Engineer: The target is a DUF3872 domain-containing protein from Sphingobacterium: MKCPFNKINVSWFLGILLFLISSCKKDAIVYNEIDAFADTQNKVVLDRGQYILSFVLAPYSYSKVEVYVHEDLAVMYKQTGGKVYDAVSQSNSRYGVFFSPLEKNKKFYYQLIVYDSNGNTARSAIFNFTTQP

The starting design is a 91-residue minibinder: SRFLRRIYRFLRRLFRRIRRRNMRIIRRISREPERAIDEYNRQQNQGASAAANRRYQRISIRLQREAQRLYQEIDQNDQILRVLQEMIDAQ

Predicted complex (target, then binder):
Amino acid sequence: MKCPFNKINVSWFLGILLFLISSCKKDAIVYNEIDAFADTQNKVVLDRGQYILSFVLAPYSYSKVEVYVHEDLAVMYKQTGGKVYDAVSQSNSRYGVFFSPLEKNKKFYYQLIVYDSNGNTARSAIFNFTTQP
Amino acid sequence: SRFLRRIYRFLRRLFRRIRRRNMRIIRRISREPERAIDEYNRQQNQGASAAANRRYQRISIRLQREAQRLYQEIDQNDQILRVLQEMIDAQ
């Protein structure tokens, strides 16, 4: 039985298609994502011209805590192209981020990111706030 | 070959249609989370509980995973479309 569709070109396309379909999407490994973020008490305040995010995490041993920020929700979903801030540990599992200057009267989205000592990462829900006029 | 060019153009049309469908889905699910985020913020201003926070977290994470899957499919689709265009140009 012969293939009627110019098998050289069809084979090449099928090979490329199979390669692209075979690419595994690697989901972030989420360790206790709900437990770490169950009650973050997150709040953004304006203090002397600077926006400050404050939040609480469950009392696990985190190797790093970050906040991912952008004005476009699509960029938040892609998990690349936004700005990342290192969160500063304060006390009692509380963390803070001092945002660089933000455009006025604009909605920003943010997401908390934690890393544990075992190499796992977890991301919170996406939150928002709107800067003052 | 004219025959090959017609096949590649047909496949290009097919993958363009799939891409448009996936983009429509992403736009739709992006509007739904915005309402959920705004509702959560309103509840927080009213002293919402940890249970409300957990419920919102589950919704947001589910929608994020769905959106990420769709964007990955769009990226794969864009690679296929680029190859198809090269094949058309070579005919």
């Amino acid at each position: 039985m012969k293939c009627p569709f110019n098998k050289i070109n069809v084979s090449w396309f099928l090979g490329i298609l199979l390669f692209l379909i075979s690419s595994c999407k690697k989901d972030a490994i989420v360790y206790n994502e709900i437990d770490a973020f169950a009650d973050t008490q997150n709040k953004v305040v304006l203090d002397r011209g600077q926006y400050i995010l404050s939040f609480v995490l469950a009392p696990y041993s985190y190797s790093k805590v970050e906040v991912y920020v952008h004005e476009d929700l699509a960029v938040m979903y892609k998990q690349t192209g936004g700005k990342v801030y290192d969160a500063v540990s304060q006390s009692n599992s509380r963390y803070g981020v001092f945002f660089s200057p933000l455009e006025k009267n604009k909605k920003f989205y943010y997401q908390l990111i934690v890393y544990d000592s075992n190499g796992n990462t977890a991301r919170s829900a996406i939150f928002n706030f709107t800067t003052q006029p | 070959s004219r025959f090959l060019r017609r096949i590649y153009r047909f496949l290009r049309r097919l993958f363009r249609r799939i891409r448009r469908r996936n983009m429509r889905i992403i736009r739709r699910i992006s509007r739904e989370p915005e309402r959920a985020i705004d509702e959560y913020n309103r509840q927080q201003n009213q002293g919402a509980s940890a249970a409300a926070n957990r419920r919102y977290q589950r919704i947001s994470i589910r929608l994020q995973r769905e959106a990420q899957r769709l964007y990955q499919e769009i990226d794969q689709n864009d690679q296929i479309l680029r190859v198809l265009q090269e094949m058309i140009d070579a005919q």

How does it sit on the target?

Analyst: Every structure and binding outcome here is a prediction, with no measurement behind it. The binder uses two helices. From the first, I37, Y40 and N41 meet the target's strands around Y109, F127 and N128. From the second, Y56, Q57, S60 and Q64 hydrogen-bond to the backbone of the target's S124 to I126 loop, while A67 and Y71 rest against target Y77. Nonpolar residues near both ends of the binder lie along a hydrophobic target helix, from W12 to L20.

Engineer: Is R54Q expected to bind less well than the starting design, our initial parent?

Analyst: No, comparable binding is expected. In the second helix, arginine leans on target I34, whereas glutamine leans on target A38. Binder L4 also leaves target N6. Trading one contact for another seems to offer little, so the parent stays.

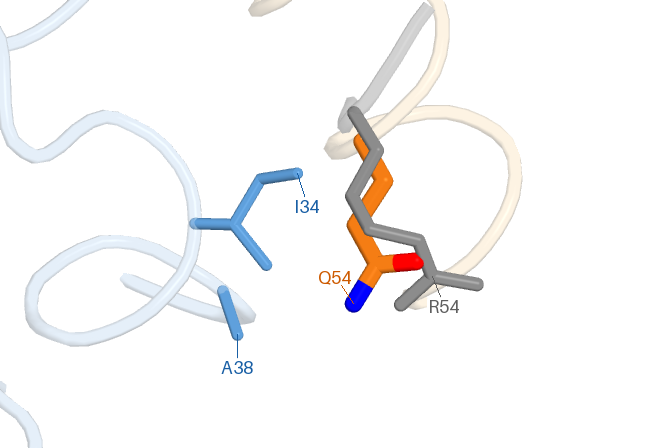
R54Q is shown beside target I34 and A38, with the old side chain gray, the new one orange and target residues blue. In every panel, a dashed line is a polar contact in that particular model; the text counts only contacts that most of the models share.

Engineer: What does I61N do to the interaction?

Analyst: Nothing notable; it is predicted to hold. This second-helix isoleucine sits against target E33, while the polar asparagine only grazes it and target R123 to A125. Binder Q68 switches its hydrogen bond from target Q79 to the target Y77 backbone, and binder M87 leaves target W12.

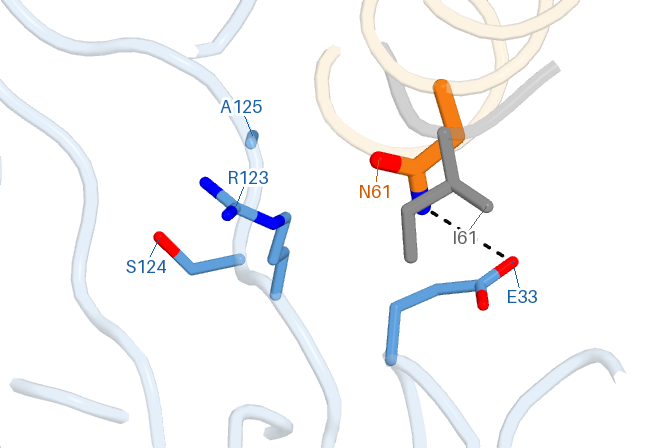
I61N is shown with target E33, R123, S124 and A125.

Engineer: Estimate whether L84W improves, impairs or maintains predicted binding.

Analyst: It likely maintains it, going by the prediction. Leucine, late in the second helix, touches target F13, but the bulkier tryptophan finds no lasting partner. The binder shifts: its L11 also leaves target F13, while its I61 reaches target S124. A larger hydrophobic side chain need not pack better.

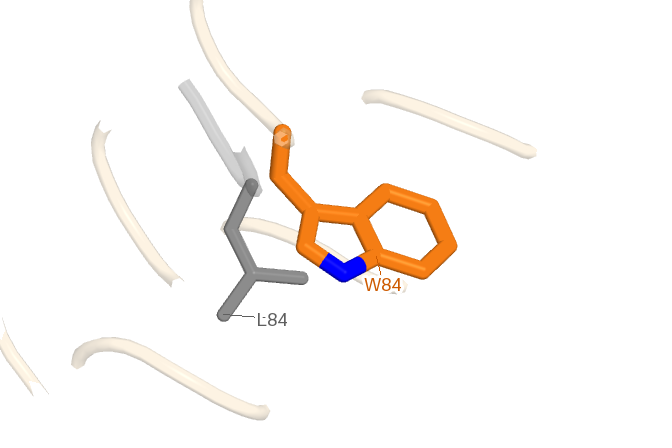
L84W is shown with the old binder overlaid on the new pose and no target residue near enough to draw.

Engineer: Does the binder do better with A50S?

Analyst: No, predicted binding is about the same. Alanine, early in the second helix, rests on target D39, and serine merely brushes target A38. The added hydroxyl finds no hydrogen bond to the target.

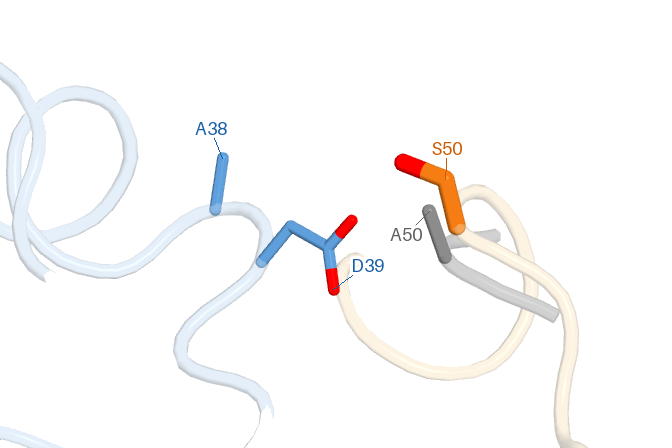
A50S is shown with target A38 and D39.

Engineer: A colleague thinks Q68H has poorer predicted binding than the parent. Do you agree?

Analyst: No, it is predicted to bind far more strongly, and this design becomes the parent. The second-helix glutamine hydrogen-bonds to target Q79. Histidine instead lies against that residue and hydrogen-bonds to the backbone of target Y77. Binder N41 and I61 also gain packing on target N128 and S124, respectively. A rigid ring that both packs and bonds may be the advantage, since glutamine reaches the same backbone in the I61N design without an overall gain.

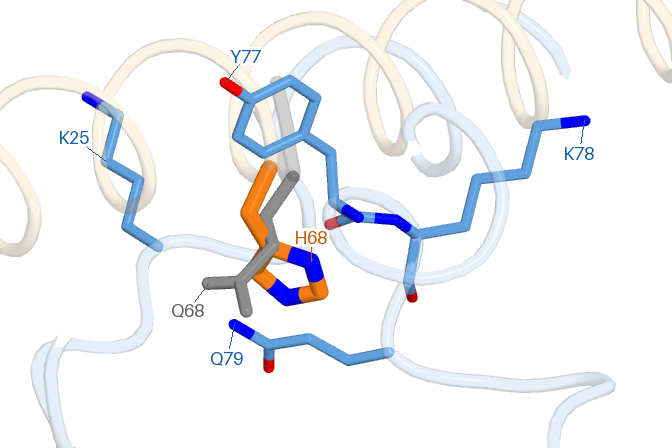
Q68H is shown with target K25, Y77, K78 and Q79.

Engineer: Is the A50V design predicted to bind less well than this parent?

Analyst: No, similar binding is predicted. Valine rests on target D39 as alanine does. Binder N53 gains hydrogen bonds to the backbone of target F37 and A38, but binder S60 loses its bond to target I126, and packing on target F13 thins. These changes may offset each other.

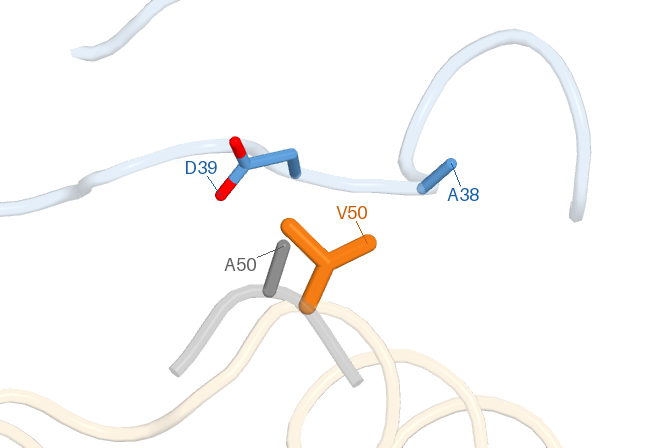
A50V is shown with target A38 and D39.

Engineer: Tell me what R58H does to the interaction.

Analyst: The modelled interaction holds. Arginine reaches from the second helix to target I34, and the shorter histidine keeps no regular contact, which suggests that this packing contributes little.

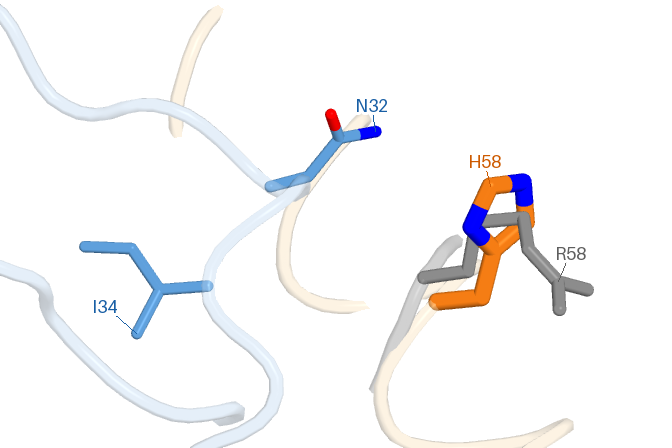
R58H is shown with target N32 and I34.

Engineer: Is N53V expected to improve, impair or maintain binding?

Analyst: It is predicted to impair it, so the parent keeps asparagine. That second-helix residue only skims the target's F37 to T40 loop, and valine makes no stable contact. Nearby, binder Y56 comes off target F127, and binder Q57 loses its hydrogen bond to the target A125 backbone. The cost may therefore come from unsettling its neighbours.

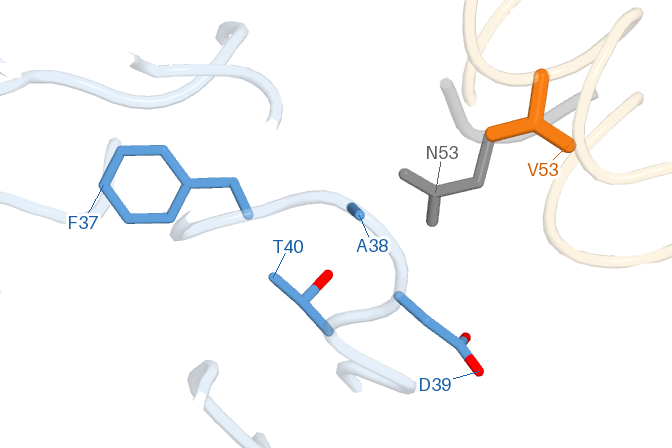
N53V is shown with target F37, A38, D39 and T40.

Engineer: Does L4I give better computed binding?

Analyst: No, computed binding is about the same. Near the start of the first helix, leucine touches target V10, while isoleucine touches target N6. Binder Q44 loses a hydrogen bond to the target N42 backbone, with no evident penalty.

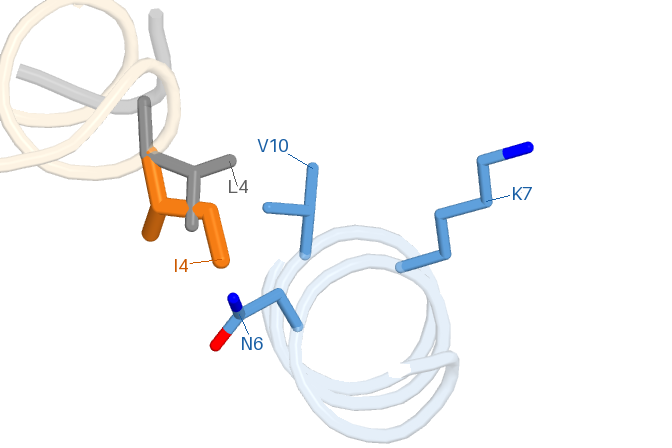
L4I is shown with target N6, K7 and V10.

Engineer: My colleague thinks Y56P weakens predicted binding. What is your view?

Analyst: Your colleague is right: predicted binding is weaker, and the mutation is left behind. Tyrosine lies against target A125 and F127 and hydrogen-bonds to the target I126 backbone. Proline keeps none of this, and binder Q57 loses its bond to target A125 and its packing on target F37. Lacking a backbone amide hydrogen, proline may also distort the second helix.

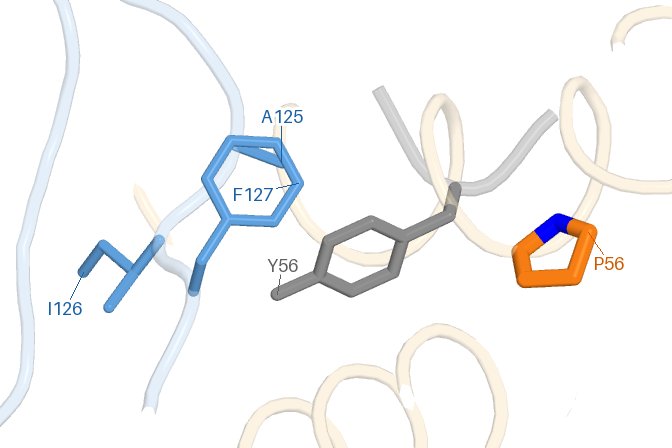
Y56P is shown with target A125, I126 and F127.

Engineer: Would R54G be expected to bind less well than the parent?

Analyst: No, comparable binding is expected. In this parent, arginine only grazes target I34 and A38, and glycine still grazes the latter. Some distant packing on target F13 and L20 slips. Taken with R54Q, this suggests that the side chain here matters little.

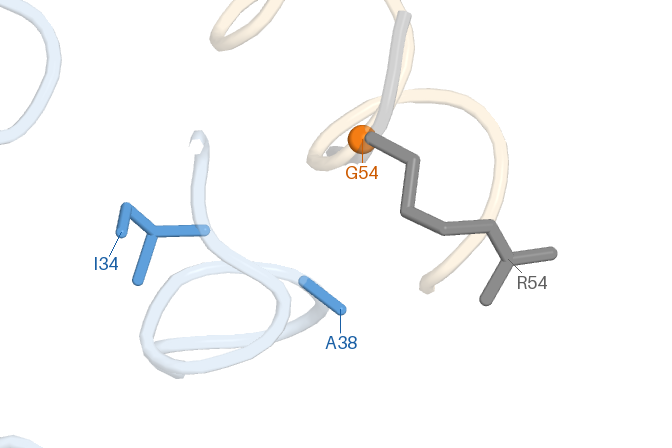
R54G is shown with target I34 and A38.

Engineer: How does I37L affect the interaction?

Analyst: It tightens the predicted interaction and joins Q68H in the parent. In the first helix, isoleucine contacts target Y109, I126, F127 and N128, of which leucine keeps F127 and N128. Binder N53 gains packing on target D39 and a hydrogen bond to the target T40 backbone, while binder D38 loses its salt bridge to target K107 and its bond to target N128. Leucine generally suits helices better, but these contacts do not clearly explain the gain.

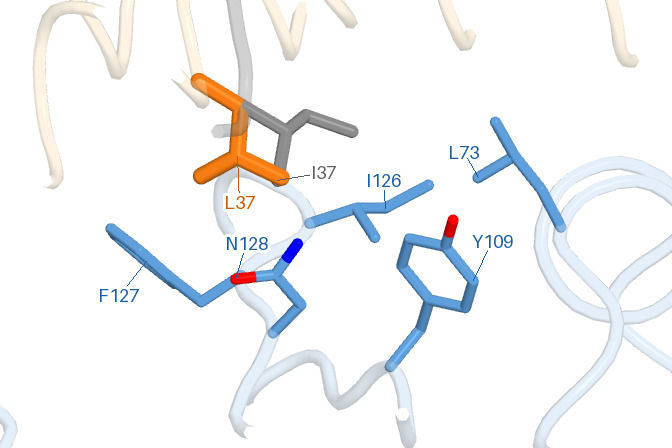
I37L is shown with target L73, Y109, I126, F127 and N128.

Engineer: What is your estimate for V83I: better, worse or unchanged?

Analyst: Predicted binding is essentially unchanged. Both side chains meet target F13 from the far end of the second helix, and isoleucine's extra carbon picks up no new partner.

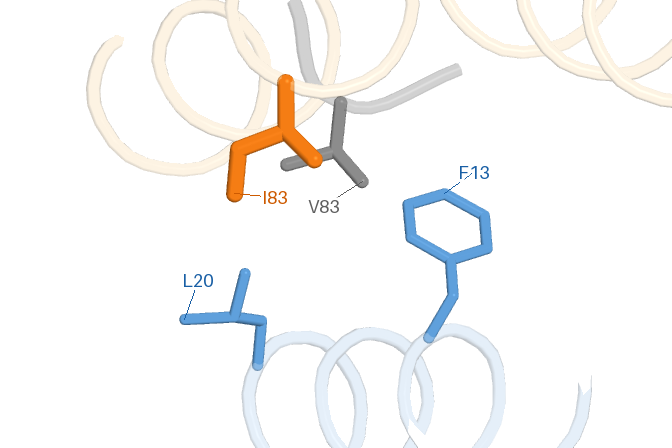
V83I is shown with target F13 and L20.

Engineer: Is modelled binding better with Q79M in the binder?

Analyst: No, it is modelled as about the same. This second-helix position lies near the target's hydrophobic helix, where methionine could suit the chemistry, but neither side chain holds a consistent contact in this comparison.

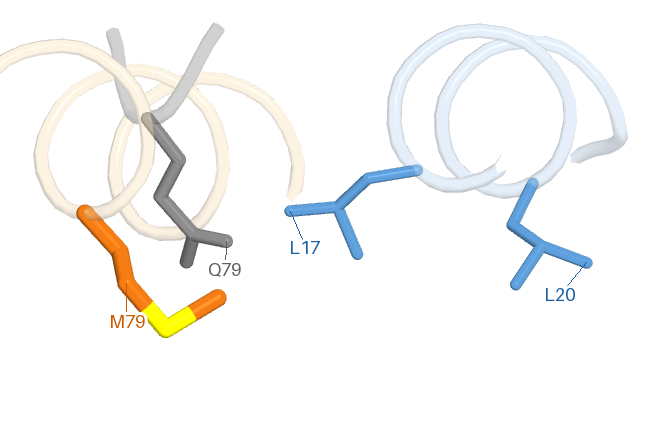
Binder Q79M is shown with target L17 and L20.

Engineer: Is it true, as my colleague suspects, that S60L is predicted to bind more poorly than the parent?

Analyst: Yes, predicted binding is far worse, so serine stays. From the second helix, it fits against target A125 and hydrogen-bonds to the target I126 backbone. Leucine keeps the packing but loses the bond. Binder A50 and N53 leave target D39, although binder D38 regains its polar contacts. The same backbone bond disappears in A50V without a net penalty, so leucine's bulk in a tight spot is probably part of the problem.

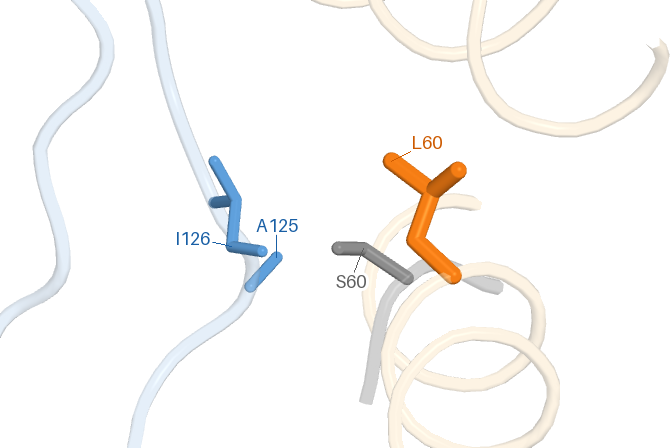
S60L is shown with target A125 and I126.

Engineer: Is a loss of binding expected with P33H?

Analyst: No, it is expected to bind better, and the parent takes it on alongside I37L and Q68H. Proline, in the first helix, hardly reaches target Y77. Histidine hydrogen-bonds to that tyrosine and nestles against it and target I126. Neighbouring binder E34 gains a salt bridge to target K107, plus a hydrogen bond and packing with target Y109. The polar ring seems to fill an underused patch and help position its neighbour.

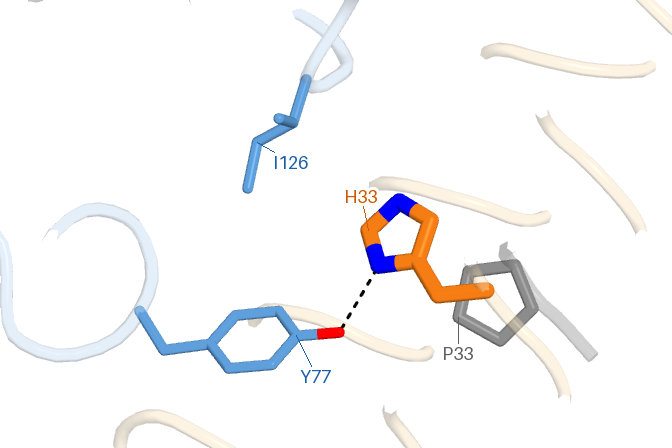
P33H is shown with target Y77 and I126.

Engineer: Say what L37M does to the interaction.

Analyst: Nothing notable in the prediction, so leucine remains. The flexible methionine keeps target Y109 and N128 and exchanges target F127 for L73 and I126. Binder Q57 meanwhile loses packing on target F37 and F127. The contacts appear to be redistributed without a net benefit.

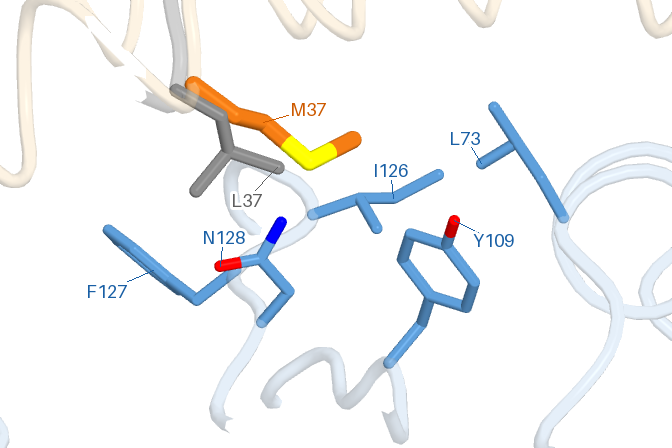
L37M is shown with target L73, Y109, I126, F127 and N128.

Engineer: Would Q64L improve, impair or maintain computed binding?

Analyst: It is expected to maintain it. This second-helix glutamine hydrogen-bonds to target Q111 and the target S124 backbone. Leucine gives up those bonds, keeps the packing on target Y77 and I126, and adds target Y31. Hydrophobic contact may compensate for the lost polar bonds.

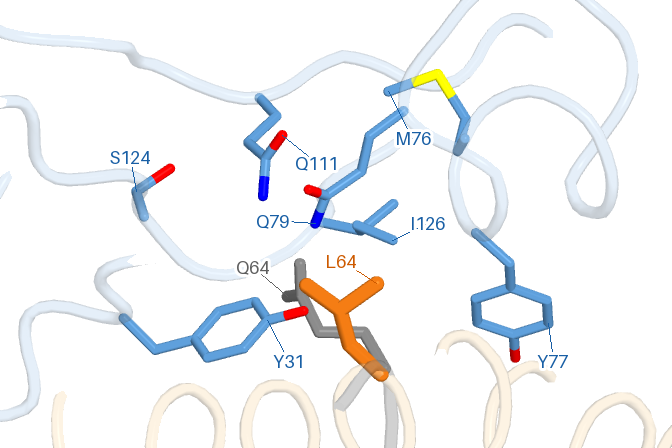
Q64L is shown with target residues including Y31, Y77, Q111, S124 and I126.

Engineer: Is N22V predicted to bind better?

Analyst: No, predicted binding is about the same. Neither residue engages the target from this first-helix position. Some packing on target F13, L20 and F127 drops away elsewhere, without apparent cost.

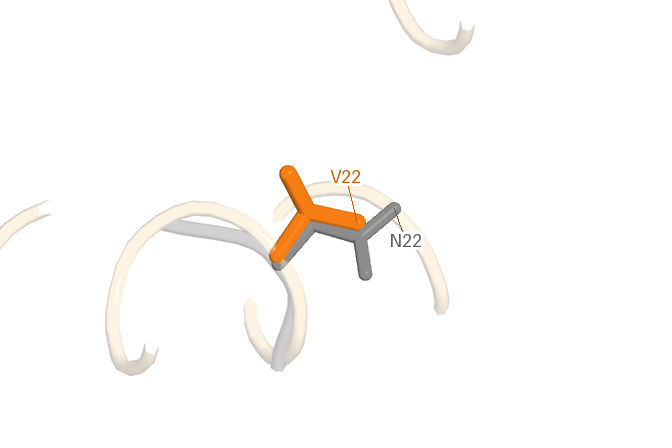
N22V is shown with no target residue close enough to draw.

Engineer: Which design comes out best overall?

Analyst: P33H+I37L+Q68H, which is predicted to bind far better than the start, with a confidently modelled interface. Its sequence is: SRFLRRIYRFLRRLFRRIRRRNMRIIRRISREHERALDEYNRQQNQGASAAANRRYQRISIRLQREAHRLYQEIDQNDQILRVLQEMIDAQ

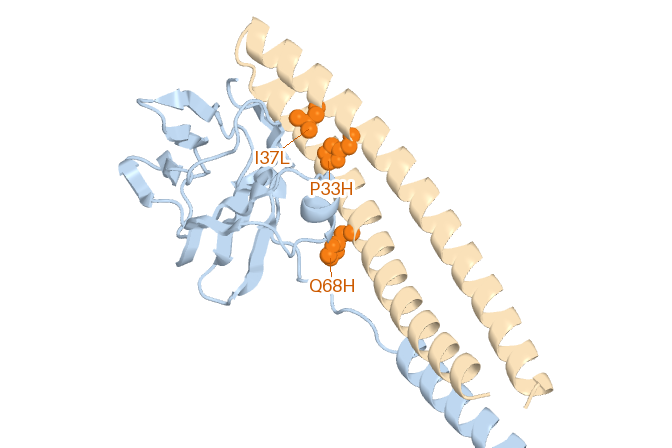
The final complex is shown with the target pale blue, the binder pale orange and the side chains of P33H+I37L+Q68H as orange spheres.

Engineer: What does this target want from a binder?

Analyst: The predictions favor a close fit along the target's S124 to N128 stretch and polar rings around target Y77. On the binder, that means histidine at 68, the largest gain, and at 33, each combining packing with hydrogen bonding. Position 37 does best with leucine, with methionine comparable. Tyrosine at 56 and a small serine at 60 bond to the target's backbone, and asparagine at 53 appears to support that region.

The predictions argue against valine at 53, proline at 56 and especially a bulky leucine at 60. Binder position 64 accepts glutamine or leucine. The mutations at 4, 22, 50, 54, 58, 61, 79, 83 and 84 change little, so adding hydrophobic bulk beside the target's W12 to L20 helix brings no predicted gain in these designs.